Single-residue changes in a nanobody designed against ribosomal subunit interface protein

The starting design is a nanobody (VHH) modelled against the exposed strands and an adjoining helix of ribosomal subunit interface protein. Residues are numbered sequentially along each chain shown, not by an antibody scheme.

Target sequence: MQIQLNKDSHIQIDDDIADRLESELASAVERFADRITRLEIHLSDENAGKFGTTDKRCLLEARIAGQQPIVVTHNAGSVKEAFDGAVHRLRSLLDSKLGRSTDHKGGPSIRHMGAEE

Starting nanobody: QVQLQESGGGLVQAGGSLRLSCAASGRTSRLVPIGWFRQAPGKEREFVATVNTVRDTPVYADFVKGRFTLSRDNAKNMVYLQMNSLKPEDTAVYYCGAGEDYYDPDDPGLYDYWGQGTQVTVSS

Modelled complex:
């Protein structure tokens, strides 16, 4: 699973922060890592850095083997908040799309358990 | 907020062509899928085509691939559907839809914003 972080010229983060964001994303989607071929983080400032606005944007693209890519976005007042919101949305979506097939939550087994006793 | 406005519908003979336009206004920089669905009377809403604005790549429903071409204006506020070799089965109201996430492009639930629709009628 490859991860790439891209930012526009108005986003001011150093390499240490970029590495931490990449690590946080990898950890957040770890249970799907065998299905994800590539992750991209795109950070932007929709107001070109103007002070006092809430328009930092994080876009996450997840490329899933054999499927269309998944893209989620989130806007917030800081890079960290925009990233955290986008990661939360991506994880929820991956759980919904890829996590359903591994669960025993189909109600029929509960009814059959009652019948056996 | 985002507003979508369709245009270009009308009456055309079988084998003819039409070009639909979708104008997006408002907070359009957040849109990722922008695409087209259609609904004929008594039928379910049907995916036609969409574009992923991140990769600028279109996806088409199997039944329209090769006859329809989806494109975007460089201004990123217009999406066009060029419909060629039209058939009576293509008669429907065509809706422009847009959303902020991209994962199931053929699912109308992905799209948060819709236009009012434009009627396309193909006579035999």
């Amino acid at each position: 699973m490859q991860i790439q972080l891209n930012k526009d010229s108005h986003i001011q983060i150093d390499d240490d922060i970029a590495d931490r964001l990449e690590s946080e994303l990898a950890s957040a989607v770890e249970r799907f890592a065998d299905r994800i071929t590539r992750l991209e983080i795109h950070l932007s400032d929709e107001n070109a850095g103007k002070f006092g606005t809430t328009d930092k944007r994080c876009l996450l693209e997840a490329r899933i083997a054999g499927q269309q890519p998944i893209v989620v976005t989130h806007n917030a007042g800081s890079v960290k908040e925009a990233f955290d919101g986008a990661v939360h949305r991506l994880r929820s979506l991956l759980d919904s799309k890829l996590g359903r097939s591994t669960d025993h939550k189909g109600g029929p087994s509960i009814r059959h358990m009652g019948a056996e006793e | 907020q985002v507003q979508l406005q369709e245009s270009g519908g009308g009456l055309v003979q079988a084998g003819g062509s039409l070009r639909l336009s979708c104008a997006a206004s408002g907070r359009t920089s957040r849109l990722v899928p922008i695409g087209w669905f259609r609904q004929a009377p008594g039928k379910e809403r049907e995916f036609v085509a969409t574009v992923n604005t991140v990769r600028d790549t279109p996806v088409y429903a199997d039944f329209v691939k090769g006859r329809f071409t989806l494109s975007r204006d460089n201004a990123k506020n217009m999406v066009y559907l060029q419909m060629n070799s039209l058939k009576p089965e293509d008669t429907a109201v065509y809706y422009c839809g847009a959303g902020e996430d991209y994962y199931d492009p053929d699912d109308p639930g992905l799209y948060d914003y819709w236009g009012q629709g434009t009627q396309v009628t193909v006579s035999s």

In CDR3, binder residues E100 to Y103 run along the target strand spanning I70 to T73, while D101 and D104 form salt bridges with R89 and K97 on the target helix. In CDR1, R27 and R30 pair with target E46, and V32 rests on target V71. In CDR2, V54 and V59 touch target L59 and Q68, respectively, and R55 pairs with target E61 close to the like charge of R63.

All structures and binding outcomes here are computational estimates, and none has been measured. Each mutant is made from the current lead, initially the starting design, and compared with it.

1. The predicted affinity conferred by S29A roughly equals that of the current lead. Neither serine nor alanine at this CDR1 position keeps steady contact with the target, so the hydroxyl appears dispensable. The change is not carried forward.

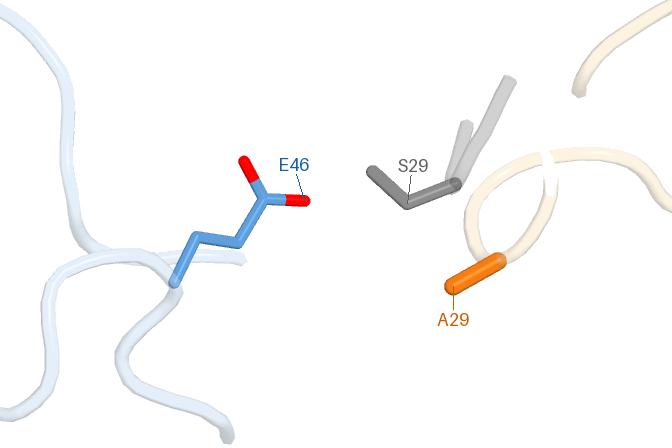
S29A near target E46, with the old side chain in gray, the new one in orange and target residues in blue. Throughout, dashed lines are the polar contacts of just the one model drawn; a bond that most other predictions lack is treated as absent in the text.

2. The computed effect of Y102R on binding is severely detrimental. Y102 in CDR3 lies against target P69 and V71, hydrogen-bonds to Q68, and pairs its backbone with that of V71. The arginine mutant has no reliable bound model, probably because a flexible, charged side chain is a poor substitute for a flat ring on this nonpolar patch. Tyrosine stays.

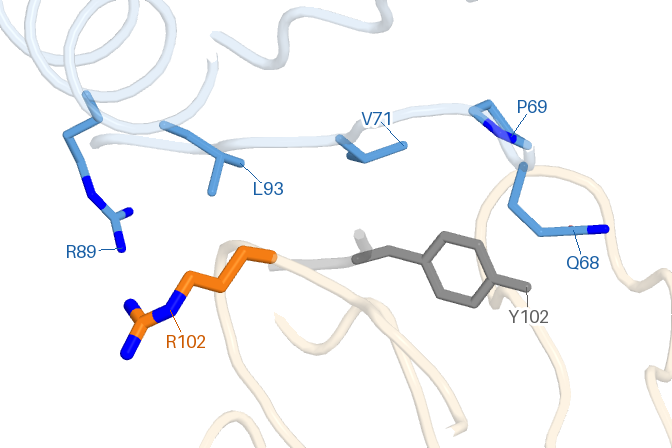
Y102R laid onto the earlier design's pose, with target Q68, P69, V71, R89 and L93.

3. Should the binder carry Y103F, its affinity is expected to hold about steady. Both rings cover target I70 and L93, where strand meets helix, which suggests that the ring matters more than the hydroxyl. Binder D101 loses its packing against target V72 at no evident cost. The lead keeps Y103.

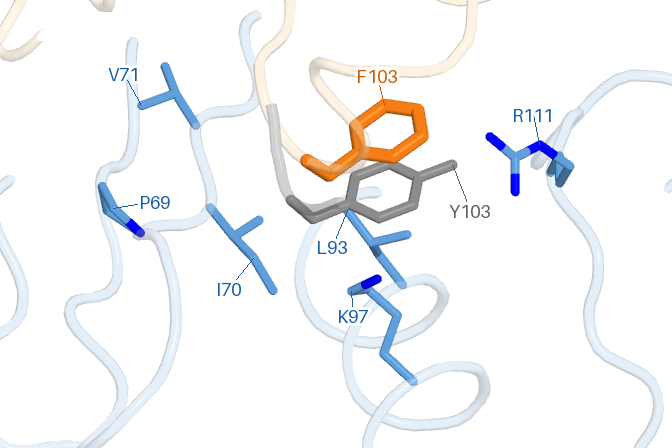
Y103F with target P69, I70, V71, L93, K97 and R111.

4. When introduced into this binder, E100L improves predicted binding. Either residue at this CDR3 position hydrogen-bonds to target T73 through its backbone, so the local contacts do not explain the gain. Elsewhere, binder R55 acquires a salt bridge with target E40, which may contribute. This mutant becomes the current lead.

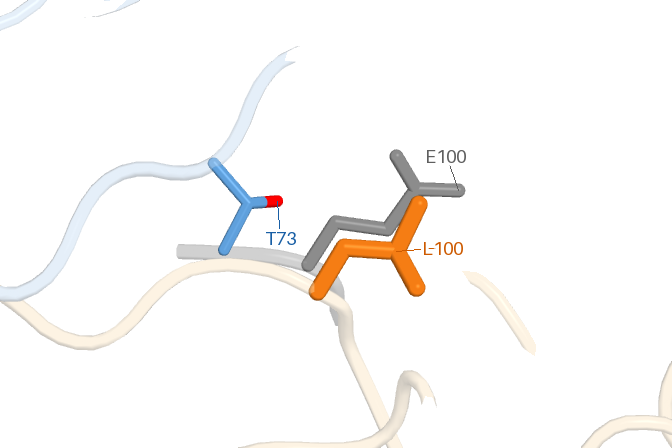
E100L beside target T73.

5. The modelled affinity conferred by Y102N trails far behind that of the current lead. No dependable complex emerges. Asparagine can form hydrogen bonds, but it probably has too little surface to cover target P69 and V71 and too little length to reach Q68 as tyrosine does. The change is dropped.

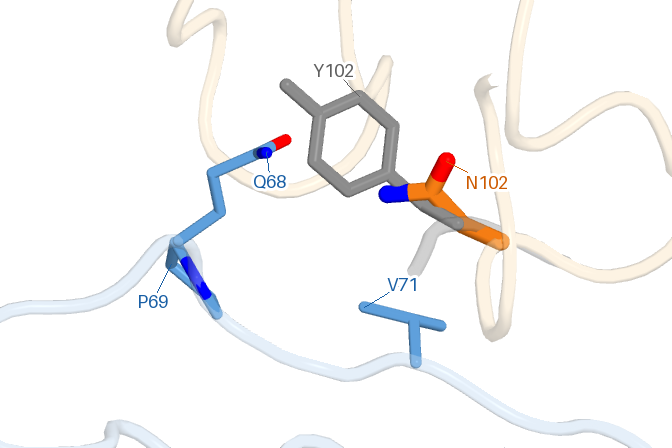
Y102N with target Q68, P69 and V71.

6. The predicted effect of D101Q on binding is favorable. In the current lead, this CDR3 aspartate contacts target V72, hydrogen-bonds to both the backbone and side chain of T73, and pairs with R89. Glutamine gives up the salt bridge and the bond to the T73 side chain, but keeps the other contacts and packs against R89. A longer, neutral polar residue may fit better between strand and helix. D101Q joins E100L in the lead.

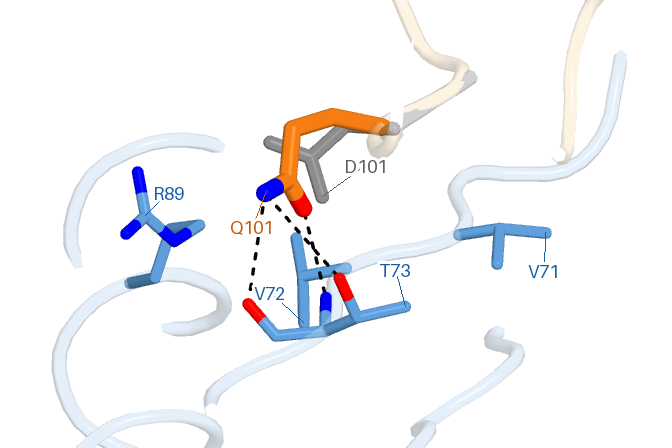
D101Q with target V71, V72, T73 and R89.

7. If the binder carries R27T, its computed affinity stays essentially level. R27 in CDR1 began with a salt bridge to target E46, but in the current lead it only grazes N47. Threonine makes no lasting contact, so little appears to be lost. The lead is unchanged.

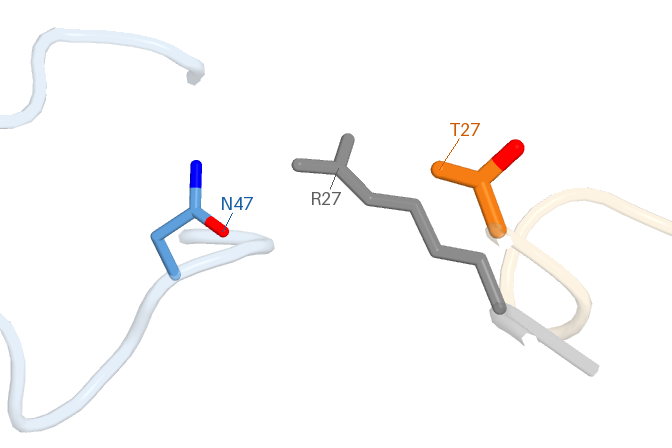
R27T near target N47.

8. Introduced into this binder, S29R has no appreciable effect on predicted binding. Serine and arginine alike only brush target R57. Together with S29A, this suggests a peripheral position that is indifferent to size and charge. Serine is retained.

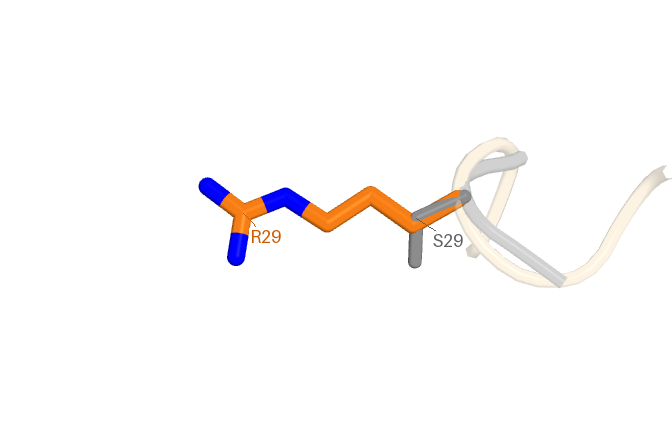
S29R, with no target residue close enough to be drawn.

9. The predicted affinity conferred by V32D falls far short of that of the current lead. V32 in CDR1 sits against target V71, on the same nonpolar patch that binder Y102 uses. With aspartate, the binder cannot be placed with confidence, plausibly because a carboxylate would have to shed water against a surface that offers little in return. Valine stays.

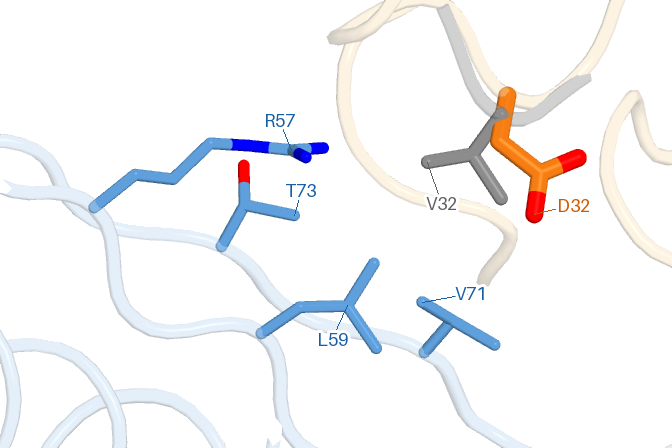
V32D laid onto the earlier design's pose, with target R57, L59, V71 and T73.

10. The modelled effect of P33I on binding is favorable. Neither residue touches the target consistently, so the contacts give no explanation. Replacing proline frees the CDR1 backbone next to binder V32 and may let the loop sit better. P33I is carried forward in the new lead.

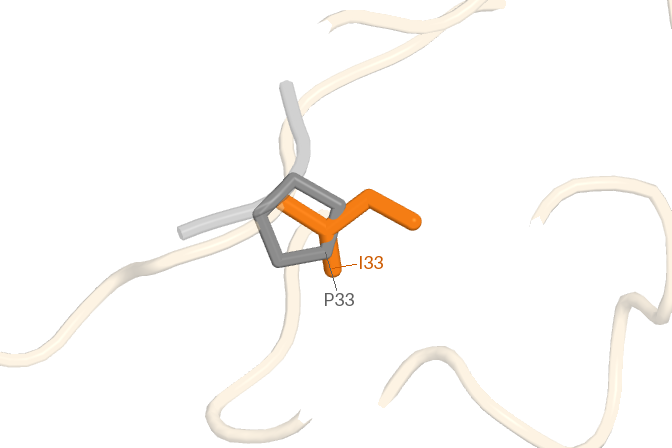
P33I, with no target residue near enough to be shown.

11. Should the binder carry Y102G, its affinity is predicted to fall sharply. Glycine removes the side chain that meets target Q68, P69 and V71, and no credible pose is found. Since glycine could in principle still pair its backbone with V71, that pairing seems insufficient without the ring. The change is discarded.

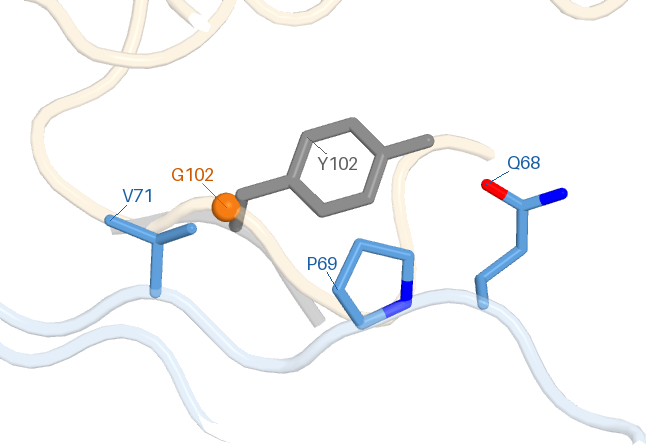
Y102G laid onto the earlier design's pose, with target Q68, P69 and V71.

12. When introduced into this binder, R30W impairs predicted binding. R30 in CDR1 lies against target E46, forms a salt bridge with it, and hydrogen-bonds through its own backbone to target R57. Tryptophan keeps the packing and the backbone bond and also reaches target N75, but the added contact apparently does not make up for the lost charge pair. Arginine remains.

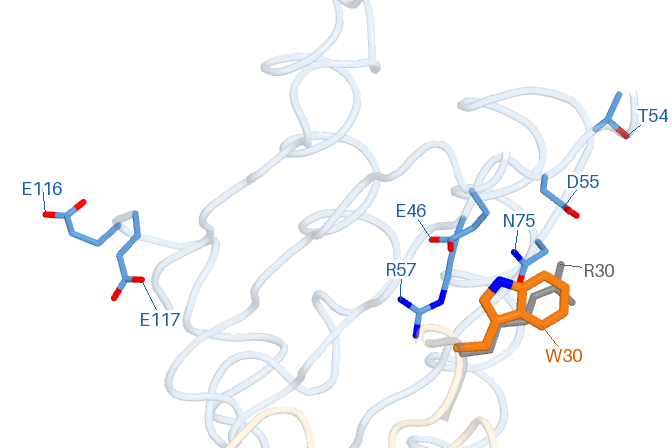
R30W with target E46, T54, D55, R57 and N75.

13. The computed affinity conferred by P58T exceeds that of the current lead. This CDR2 position has no persistent target contact before or after the change, so the cause is unclear. One possibility is that removing proline relaxes the loop bearing binder V54 and R55. The mutant becomes the lead, now carrying P33I/P58T/E100L/D101Q.

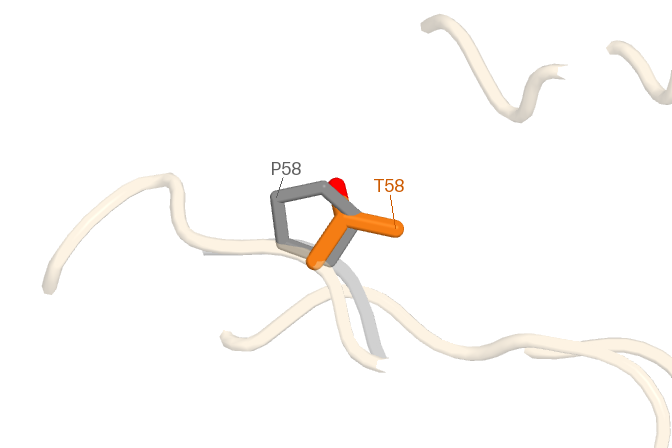
P58T, with no target residue within drawing range.

14. The predicted effect of Q101L on binding is strongly detrimental. Q101 fits against target V72 and R89 while its side chain hydrogen-bonds to the backbone of T73. Leucine is similar in size but cannot make that bond, and the mutant yields no trustworthy complex. Nonpolar bulk alone seems inadequate here, and glutamine is kept.

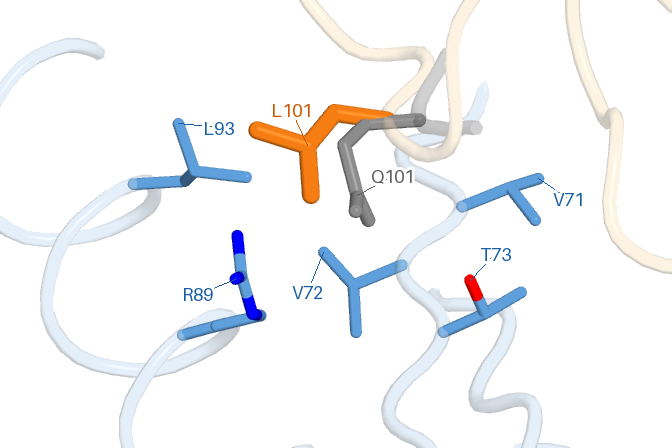
Q101L with target V71, V72, T73, R89 and L93.

15. With Q101I in the binder, affinity is expected to drop steeply. The bound position is again uncertain. Like leucine, isoleucine offers no polar partner to the target T73 backbone, and its branching near the main chain may also crowd the strand. The lead is unchanged.

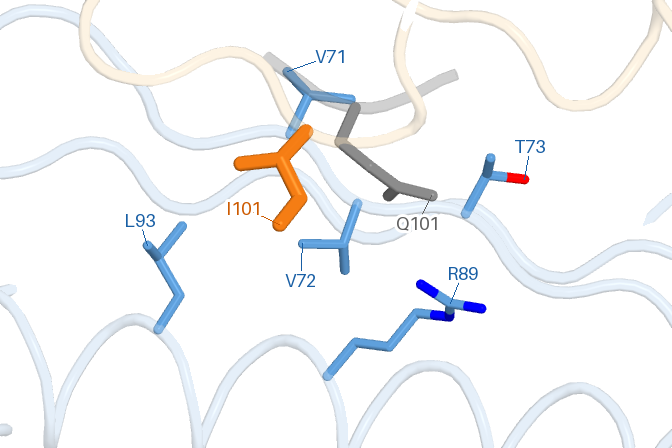
Q101I with target V71, V72, T73, R89 and L93.

16. Placed in this binder, Q101S greatly impairs modelled binding. Serine still touches target V72 but loses both the packing against R89 and the bond to the T73 backbone. Binder R55 also stops packing against target E61. Serine is polar but probably too short to do what aspartate and glutamine do, so the change is set aside.

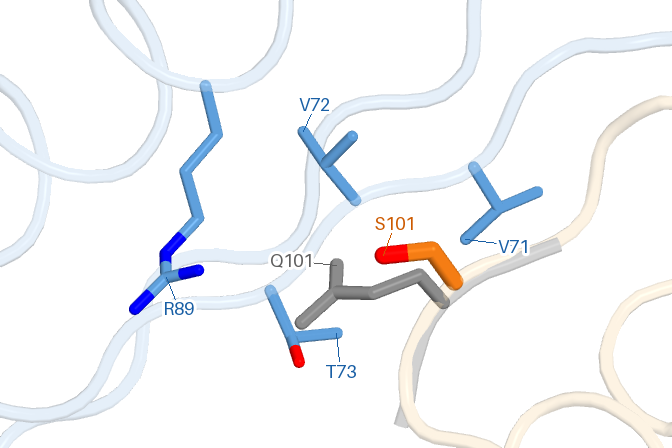
Q101S with target V71, V72, T73 and R89.

17. The predicted affinity conferred by Q101W lies far below that of the current lead. No convincing bound arrangement is obtained. The rigid indole is probably too large for the space beside target V72 and R89, and poorly shaped to reproduce the bond to T73. Glutamine stays.

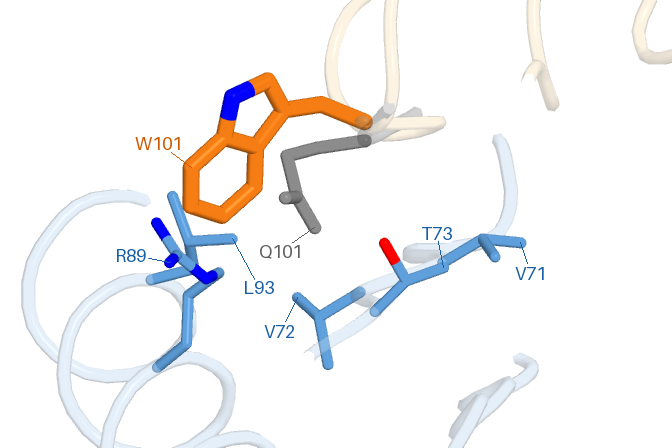
Q101W laid onto the earlier design's pose, with target V71, V72, T73, R89 and L93.

18. The computed effect of R30N on binding is severely detrimental. Unlike the tryptophan mutant, this one has no well-supported pose. Asparagine lacks both the charge to pair with target E46 and the reach that lets arginine or tryptophan lie against it, which may explain the larger loss. R30 is retained.

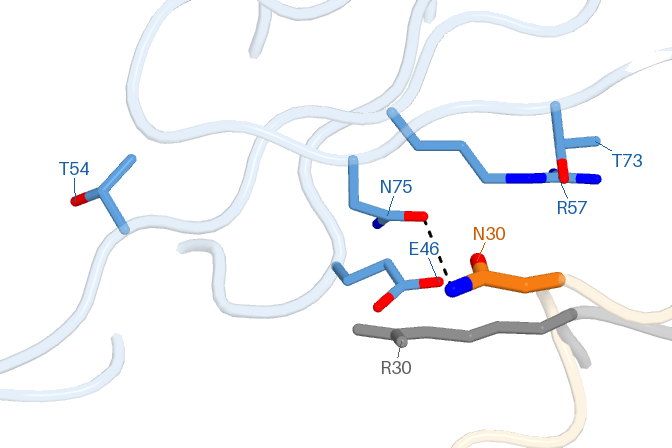
R30N with target E46, T54, R57, T73 and N75.

The best design overall is the P33I/P58T/E100L/D101Q mutant. It has a confidently modelled interface and is predicted to bind far better than the starting design.

Final nanobody: QVQLQESGGGLVQAGGSLRLSCAASGRTSRLVIIGWFRQAPGKEREFVATVNTVRDTTVYADFVKGRFTLSRDNAKNMVYLQMNSLKPEDTAVYYCGAGLQYYDPDDPGLYDYWGQGTQVTVSS

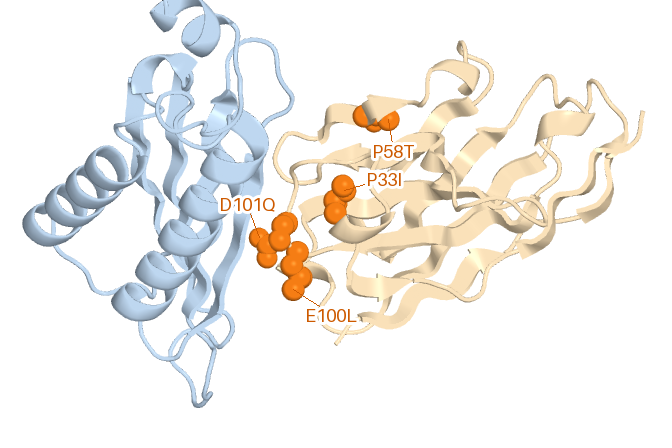
The whole final complex, with the target in pale blue, the binder in pale orange and the side chains that differ from the start as orange spheres.

For this target, the predictions favor a CDR3 that lies along the strand from I70 to T73. Binder position 102 calls for tyrosine, which covers target P69 and V71 and bonds to Q68. Position 101 needs a polar side chain able to reach the target T73 backbone, with glutamine preferred over aspartate. Position 103 accepts tyrosine or phenylalanine over target I70 and L93. Outside CDR3, the predictions favor nonpolar valine at position 32 against target V71, and long, positively charged arginine at position 30 against target E46.

The final model also pairs binder R55 with target E61 and D104 with target K97, and rests V54 on target V71, although none of these positions is tested by a change. Leucine at 100, isoleucine at 33 and threonine at 58 improve predicted binding without new target contacts of their own, while positions 27 and 29 tolerate the changes tried. The predictions argue against replacing the ring at 102 with a small or charged residue, placing a nonpolar, bulky or very short side chain at 101, introducing an acid at 32, or removing the positive charge at 30.